# Fitting a helical minibinder to a KTSC domain

The starting design is a 93-residue minibinder that lays its third and fourth helices against a KTSC domain-containing protein from Actinomycetes. All structures and binding outcomes here are computed rather than measured.

Target sequence: MEMIPMRHSKALEEMGYDLEDRTLRVRFRSGGLYDYLDVAPEIVEGLLGSAHPWTEWGRRVLEHDVRRLG

Starting binder: HNPIKEKLKREALKMLKELISFFKKNPGEVPETKARINEILGVVGLAINLLPDEERAQKHRDKVAMFRDDVAVAPQEDLMVILEALGEAIKKV

Predicted structure:
């Protein structure tokens, strides 16, 4: 999964999205790596378009099941 | 349907309600708020340990780990979002 830096996020270091699997991969700046499952592409568009991605869209992502990668 | 698990969930939700009230009155108390979130996550961990299905228990443990990582780096403005999401996650245990 290709990852892009989240330069304007205080919480997120980088994120990636797999449209086919609808999987959002997030690395927190604390180092933890997680997959959020069954995430609609509209939420990802919101994250990419926001000046405060986690503040504005994090609640919607946090409602999803998560898998820890590391 | 475990009465001890349900008691632990109610305790965690009570601690969370009190913390939300505290944080609304004291929004600058970031280290205290984070410390109390981690206490609640400990209680949630005890409830998770009572789940009979290990696959389901592991899913909730991954969620707790995710909250710890989010809380560790959260700015003040993200803490209410985390508190609200934590409440919904506890209900699902």
């Amino acid at each position: 999964m290709e990852m892009i830096p989240m330069r304007h996020s205080k919480a997120l270091e980088e994120m990636g999205y797999d449209l086919e699997d609808r999987t959002l991969r997030v690395r927190f700046r604390s180092g933890g790596l997680y997959d959020y499952l069954d995430v609609a592409p509209e939420i990802v568009e919101g994250l990419l378009g926001s000046a405060h991605p986690w503040t504005e869209w994090g609640r919607r992502v946090l409602e999803h099941d998560v898998r820890r990668l590391g | 349907h475990n009465p001890i698990k349900e008691k632990l969930k109610r305790e965690a939700l009570k601690m969370l309600k009190e913390l939300i009230s505290f944080f609304k009155k004291n929004p600058g108390e970031v280290p205290e708020t984070k410390a109390r979130i981690n206490e609640i996550l400990g209680v949630v961990g005890l409830a998770i340990n009572l789940l009979p299905d290990e696959e389901r228990a592991q899913k909730h443990r991954d969620k707790v780990a995710m909250f710890r990582d989010d809380v560790a780096v959260a700015p003040q403005e993200d803490l209410m979002v985390i508190l609200e999401a934590l409440g919904e996650a506890i209900k699902k245990v």

On the binder's helix 3, Met66 nestles among the target's Phe28, Tyr34, Tyr36, Leu62 and Val66. Nearby, binder Asp69 hydrogen-bonds to target Ser30 and Tyr34, and binder Asp70 to target Trp54. Helix 4 adds salt bridges, from binder Glu77 to target Lys10 and from binder Glu84 to target Arg59.

Every mutation is in the binder. Each variant is made from, and compared with, the best design so far: the incumbent.

## Helices 3 and 4 across the target's face

The Met66→Ile/Asp69→Tyr/Asp78→Lys variant is dropped, with far worse predicted binding. It has no reliable pose, so its new contacts are unknown. Branched isoleucine may fit poorly where methionine lay, bulky tyrosine replaces a carboxylate beside target Ser30, and lysine reverses the charge next to target Thr55. Any of these could be responsible.

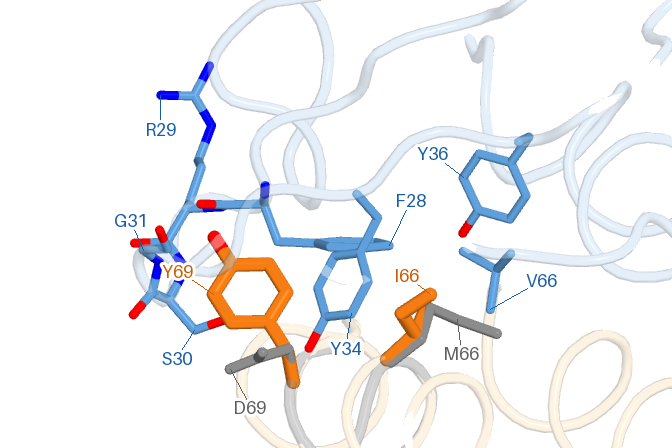
Asp69→Tyr and Met66→Ile, overlaid on the earlier pose, with old side chains gray, new ones orange, and target residues including Phe28, Ser30 and Tyr34 blue. Throughout, dashed lines are the polar contacts of just the one model drawn; a bond that most other predictions lack is treated as absent in the text.

With Lys63→Met/Asp69→Lys/Glu77→Gln applied, predicted binding is greatly reduced. The binder's placement becomes uncertain, leaving the old contacts as our clues. Methionine cannot reproduce binder Lys63's hydrogen bonds to the backbone of target Leu62 and His64, position 69 flips charge, and neutral glutamine cannot form a salt bridge with target Lys10.

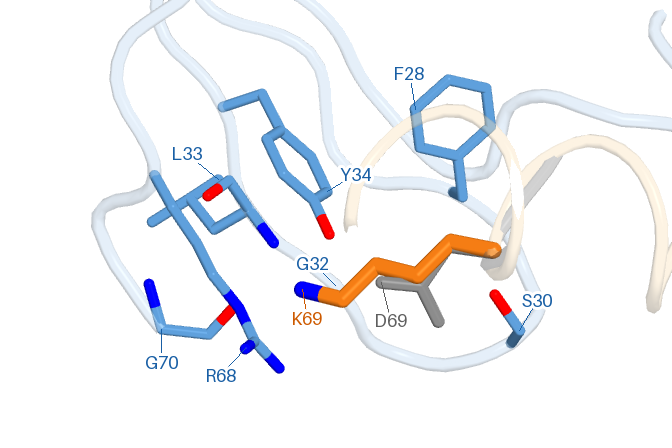
Asp69→Lys, overlaid on the earlier pose near target Phe28, Ser30 and Tyr34.

Applied to the incumbent, Asp69→Gly/Glu84→Ser strongly disfavors modelled binding. No dependable arrangement emerges. Glycine offers no side chain to target Ser30 and Tyr34 and tends to loosen helices, while serine lacks the charge that paired with target Arg59. Both losses may matter.

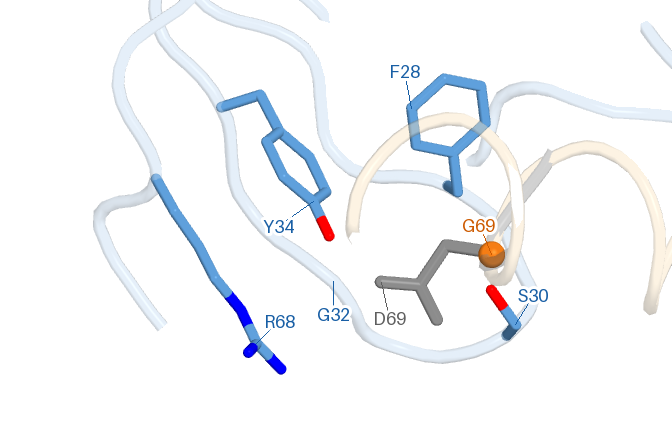
Asp69→Gly, placed on the earlier pose beside target Ser30 and Tyr34.

Carrying Met66→Leu/Asp78→Ser/Ala85→Asp, the computed complex appears far less stable than the incumbent's. Its geometry is unresolved, but one plausible cost is putting a charge where alanine touched the target's hydrophobic Leu62. The reshaped side chain at 66 and the shorter reach toward target Thr55 could also contribute.

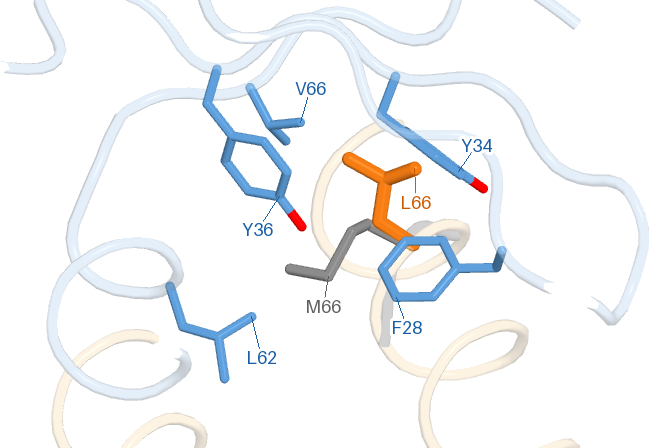
Met66→Leu, overlaid on the earlier pose among target Phe28, Tyr34, Tyr36, Leu62 and Val66.

## Around the target's Leu62

The Phe67→Tyr variant is a keeper: it is predicted to bind better and becomes the incumbent. Phenylalanine had no consistent contact with the target, whereas tyrosine rests against target Leu62. Binder Asp78 also gains a hydrogen bond to target Thr55's backbone, and binder Val81 meets target Gly58. This lone mutation earns the credit, perhaps by seating both helices more snugly, since the added hydroxyl shows no hydrogen bond to the target.

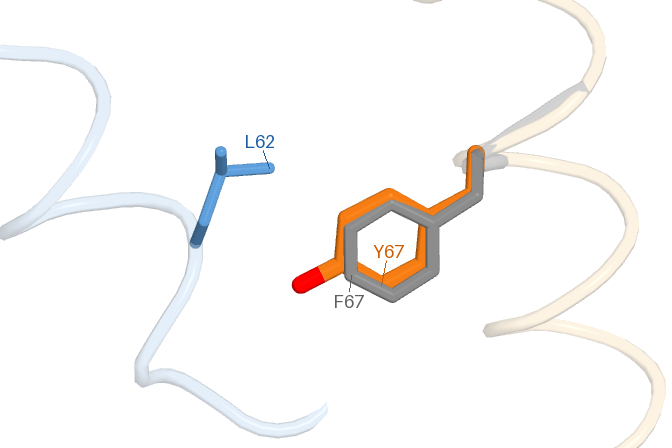
Phe67→Tyr beside target Leu62.

With Lys63→Tyr/Pro75→Trp/Glu84→Tyr applied, binding is expected to fall sharply. The variant cannot be placed with confidence. Large aromatics replace a lysine that bonded to the target's backbone, a loop proline that touched target Lys10, and a helix 4 glutamate. Crowding, lost polar contacts and an altered loop are all possible causes.

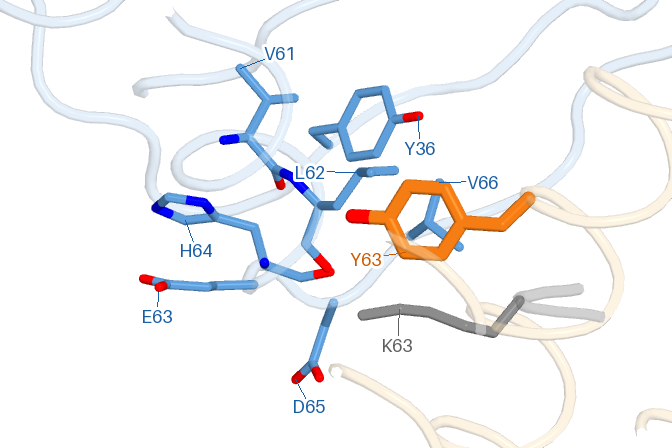
Lys63→Tyr, set on the earlier pose near target Leu62, His64 and Val66.

Applied to the incumbent, Asp62→Gln/Ile82→Leu heavily disfavors predicted binding. Though both mutations look mild, no trustworthy pose remains. Binder Asp62 lay along target Val66, Arg67 and Arg68, hydrogen-bonding to the last one's backbone, while binder Ile82 only grazed target Leu62. A short acid may suit that arginine-rich stretch, but the two effects cannot be separated.

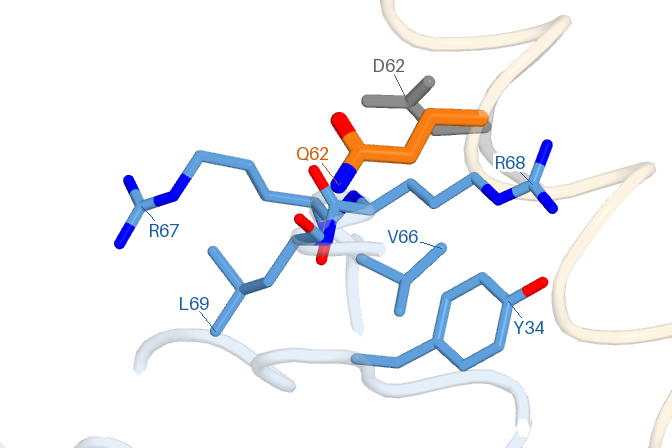
Asp62→Gln, overlaid on the earlier pose along target Val66, Arg67 and Arg68.

Carrying Pro31→Lys/Ile48→Val/Asp70→Leu, the modelled complex appears more stable, and all three mutations enter the incumbent. Leucine gives up aspartate's hydrogen bond to target Trp54, but still touches that ring and target Phe28, and now reaches target Leu62. A nonpolar side chain plausibly suits this greasy patch better than a charge, even though binder Asp69 loses its contact with target Phe28 and a hydrogen bond to target Ser30. Positions 31 and 48 lie off the interface but could help indirectly.

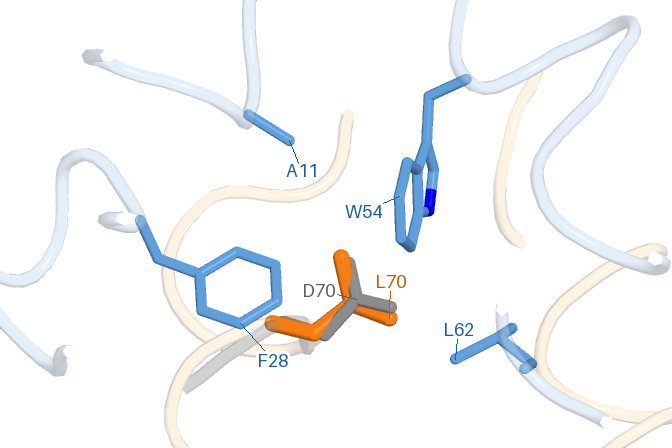
Asp70→Leu among target Ala11, Phe28, Trp54 and Leu62.

## Along the target's strands

The Asp62→Glu/Asp69→Gly variant is discarded, as computed binding is far worse. There is no secure pose to inspect. Glutamate keeps the charge at 62, but its extra length may misplace the hydrogen bond to target Arg68's backbone. Glycine, meanwhile, removes the side chain that bonded to target Tyr34.

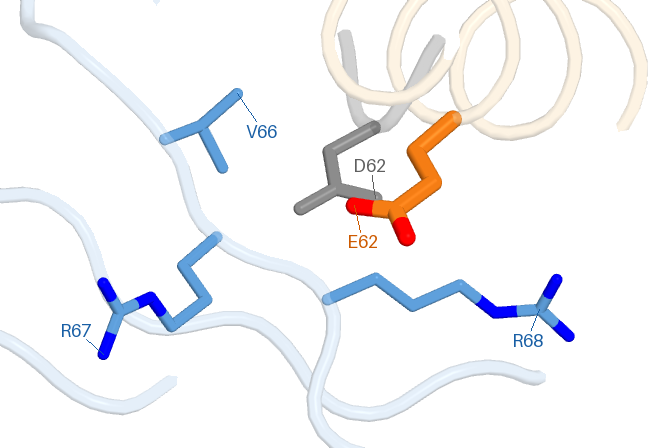
Asp62→Glu beside target Val66, Arg67 and Arg68.

With Asp69→Leu/Glu77→Asp applied, predicted binding is again greatly reduced. How this variant sits is unclear. Leucine roughly matches aspartate's shape but cannot hydrogen-bond through its side chain to target Tyr34, and the shorter acid at 77 may struggle to reach target Lys10.

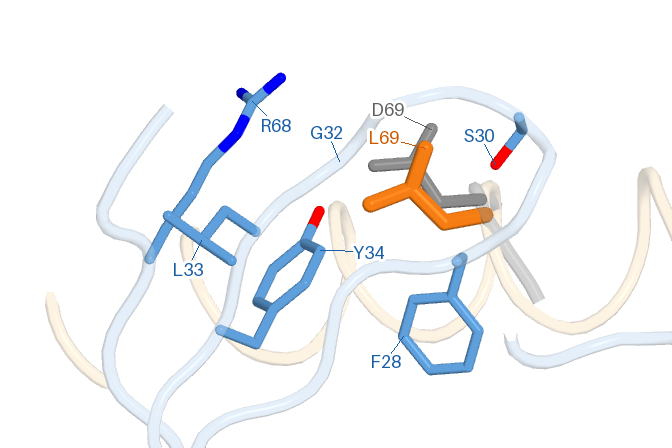
Asp69→Leu, placed on the earlier pose near target Phe28, Ser30 and Tyr34.

Applied to the incumbent, Lys31→Pro/Met66→Gln disfavors modelled binding. Glutamine keeps most of methionine's neighbors and adds a hydrogen bond to target Tyr36, but loses touch with target Leu62. That bond may not repay the cost of burying a polar amide. The proline restored to helix 2 stays off the target, yet could share the blame.

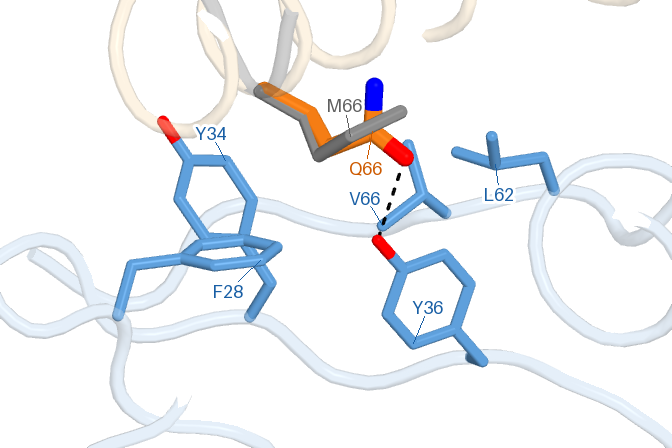
Met66→Gln among target Phe28, Tyr34, Tyr36, Leu62 and Val66.

Carrying Lys63→His/Asp78→Val, the predicted complex appears less stable than the incumbent's. Histidine still touches target Val66 and valine still touches target Trp54, but the hydrogen bonds to the target's Leu62 and His64 backbone and to its Thr55 disappear. Binder Asp62 also slips off target Val66. Together these losses seem to outweigh the bond that binder Asp69 regains with target Ser30.

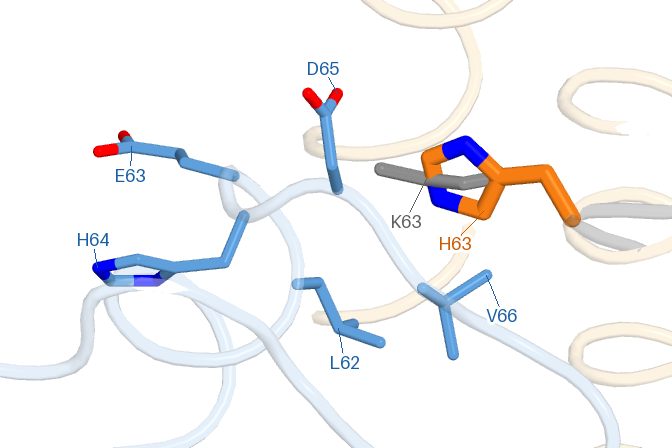
Lys63→His next to target Leu62, His64 and Val66.

The Asp69→Met/Leu70→Met variant is dropped, being predicted to bind far worse. It finds no convincing placement. Methionine at 69 forfeits the side-chain hydrogen bond to target Tyr34, and at 70 it may fit less neatly than leucine against target Phe28 and Trp54. Extra hydrophobic surface is apparently not enough here.

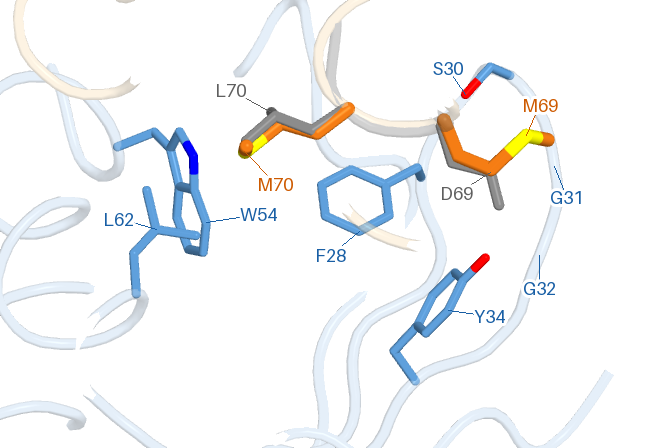
Asp69→Met and Leu70→Met with target Phe28, Ser30, Tyr34 and Trp54.

## Helix 2 and the contact helices

With Ile37→Leu applied, predicted binding is roughly maintained, and the incumbent stays. Neither side chain makes lasting contact with the target from this helix 2 position. Binder Asp69 recovers a hydrogen bond to target Ser30, without evident benefit.

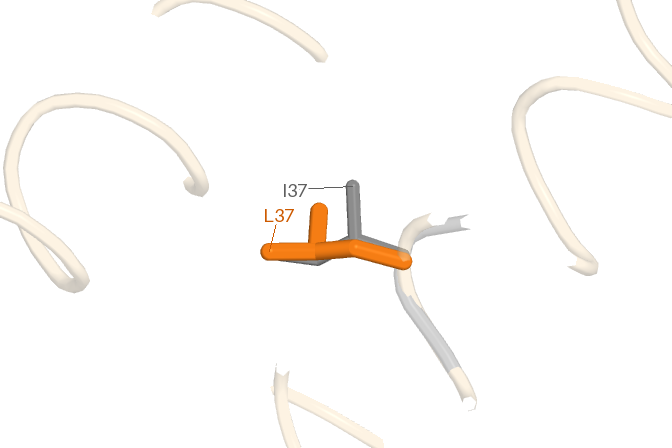
Ile37→Leu, with no target residue near enough to draw.

Applied to the incumbent, Lys31→Pro/Gly42→Ala/Met66→Ala disfavors computed binding. Alanine at 66 still touches target Tyr34 and Val66, but loses target Phe28, Tyr36 and Leu62, along with the backbone hydrogen bond to target Tyr34. An underfilled pocket is a likely explanation, though the helix 2 mutations could act from outside the interface.

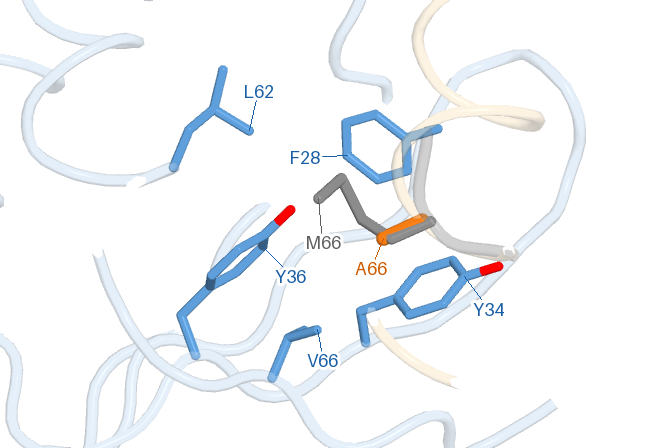
Met66→Ala amid target Phe28, Tyr34, Tyr36, Leu62 and Val66.

Carrying Val48→Ile/Tyr67→Phe/Leu83→Met, the modelled complex appears less stable than the incumbent's. Returning to phenylalanine removes position 67's contact with target Leu62, while positions 48 and 83 remain off the target. The result fits tyrosine's earlier benefit, and a salt bridge gained between binder Lys59 and target Asp65 does not rescue it.

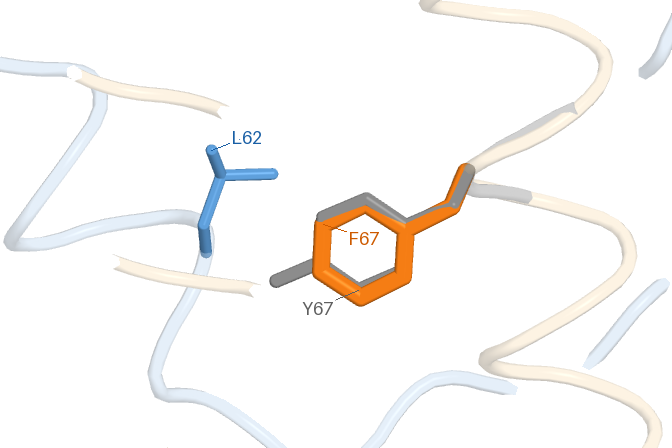
Tyr67→Phe beside target Leu62.

The Leu83→Met variant brings no clear gain or loss in predicted binding and is not retained. Neither residue engages the target steadily. Its neutrality suggests that the preceding setback came from the reversions at 67 or 48, with the contacts pointing toward 67.

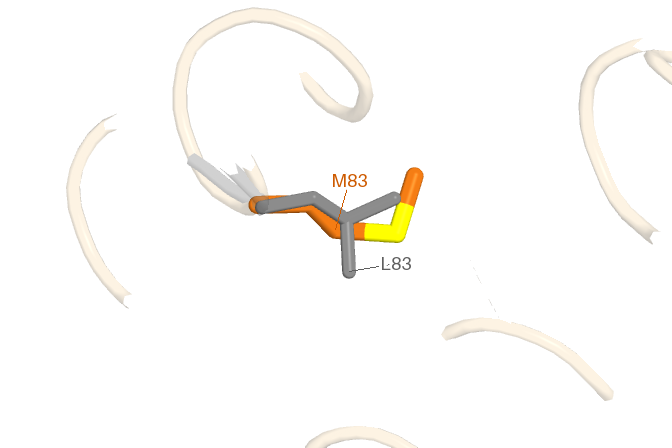
Leu83→Met, with no target residue within drawing range.

With Glu39→Ala/Asp78→Glu applied, predicted binding is enhanced, and both mutations join the incumbent. Glutamate at 78 stays against target Trp54 but lacks aspartate's hydrogen bond to target Thr55, while binder Lys59 gains the salt bridge to target Asp65. Position 39 remains off the interface. The contacts do not fully explain the gain, since that bridge also appeared in poorer variants. Both new residues favor helices more than those they replace, which may help.

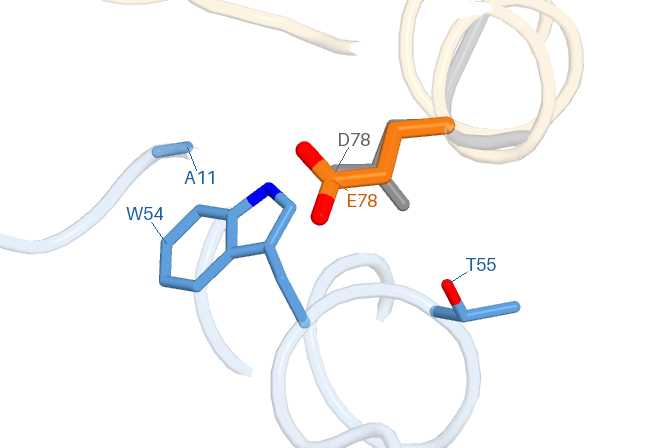
Asp78→Glu near target Ala11, Trp54 and Thr55.

Applied to the incumbent, Ala35→Lys/Met66→Ala disfavors predicted binding. Alanine at 66 keeps the backbone hydrogen bond to target Tyr34 this time, yet again falls short of target Phe28, Tyr36 and Leu62. Lost side-chain packing is thus the common suspect, although an indirect effect from position 35 cannot be excluded.

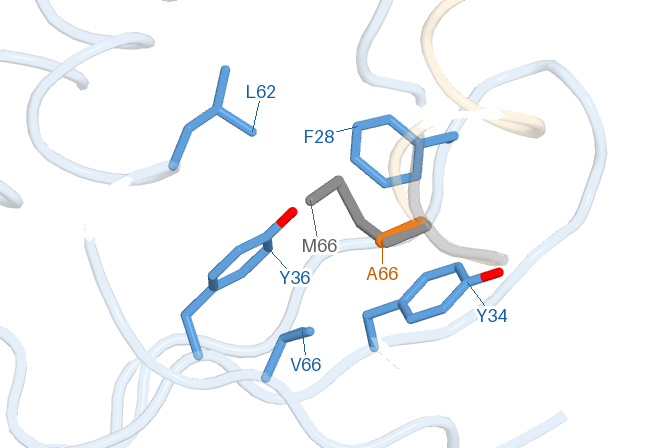
Met66→Ala surrounded by target Phe28, Tyr34, Tyr36, Leu62 and Val66.

## The whole interface

The best design is the Glu39→Ala/Asp78→Glu variant, which also inherits Phe67→Tyr and Pro31→Lys/Ile48→Val/Asp70→Leu. It is predicted to bind far better than the starting design, and its interface is modelled with confidence.

Final binder: HNPIKEKLKREALKMLKELISFFKKNPGEVKETKARINAILGVVGLAVNLLPDEERAQKHRDKVAMYRDLVAVAPQEELMVILEALGEAIKKV

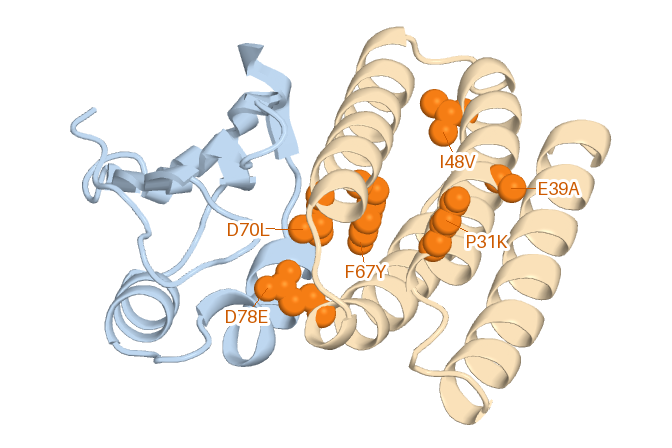
The final complex, with the target pale blue, the binder pale orange, and side chains that differ from the start as orange spheres.

The predictions favor a hydrophobic center on binder helix 3: a long, flexible methionine at 66 in the target's aromatic pocket, tyrosine at 67 against target Leu62, and leucine at 70 against target Phe28, Trp54 and Leu62. Only the tyrosine's benefit was isolated.

Around that center, they favor polar side chains of particular reach: aspartate at 62 for target Arg68's backbone, lysine at 63 for the backbone of target Leu62 and His64, and aspartate at 69 for target Tyr34. Farther out, binder Lys59 and Glu77 pair with target Asp65 and Lys10, binder Glu78 rests on target Trp54, and the binder's small Ala85 meets target Leu62.

They argue against shrinking binder Met66 or making it polar, and against replacing binder Asp62, Lys63 or Asp69. Every variant that altered Asp69 fared far worse, though always with other mutations present. Overall, the predictions favor a binder that fills the target's hydrophobic patch with nonpolar side chains and keeps these hydrogen bonds along its edge.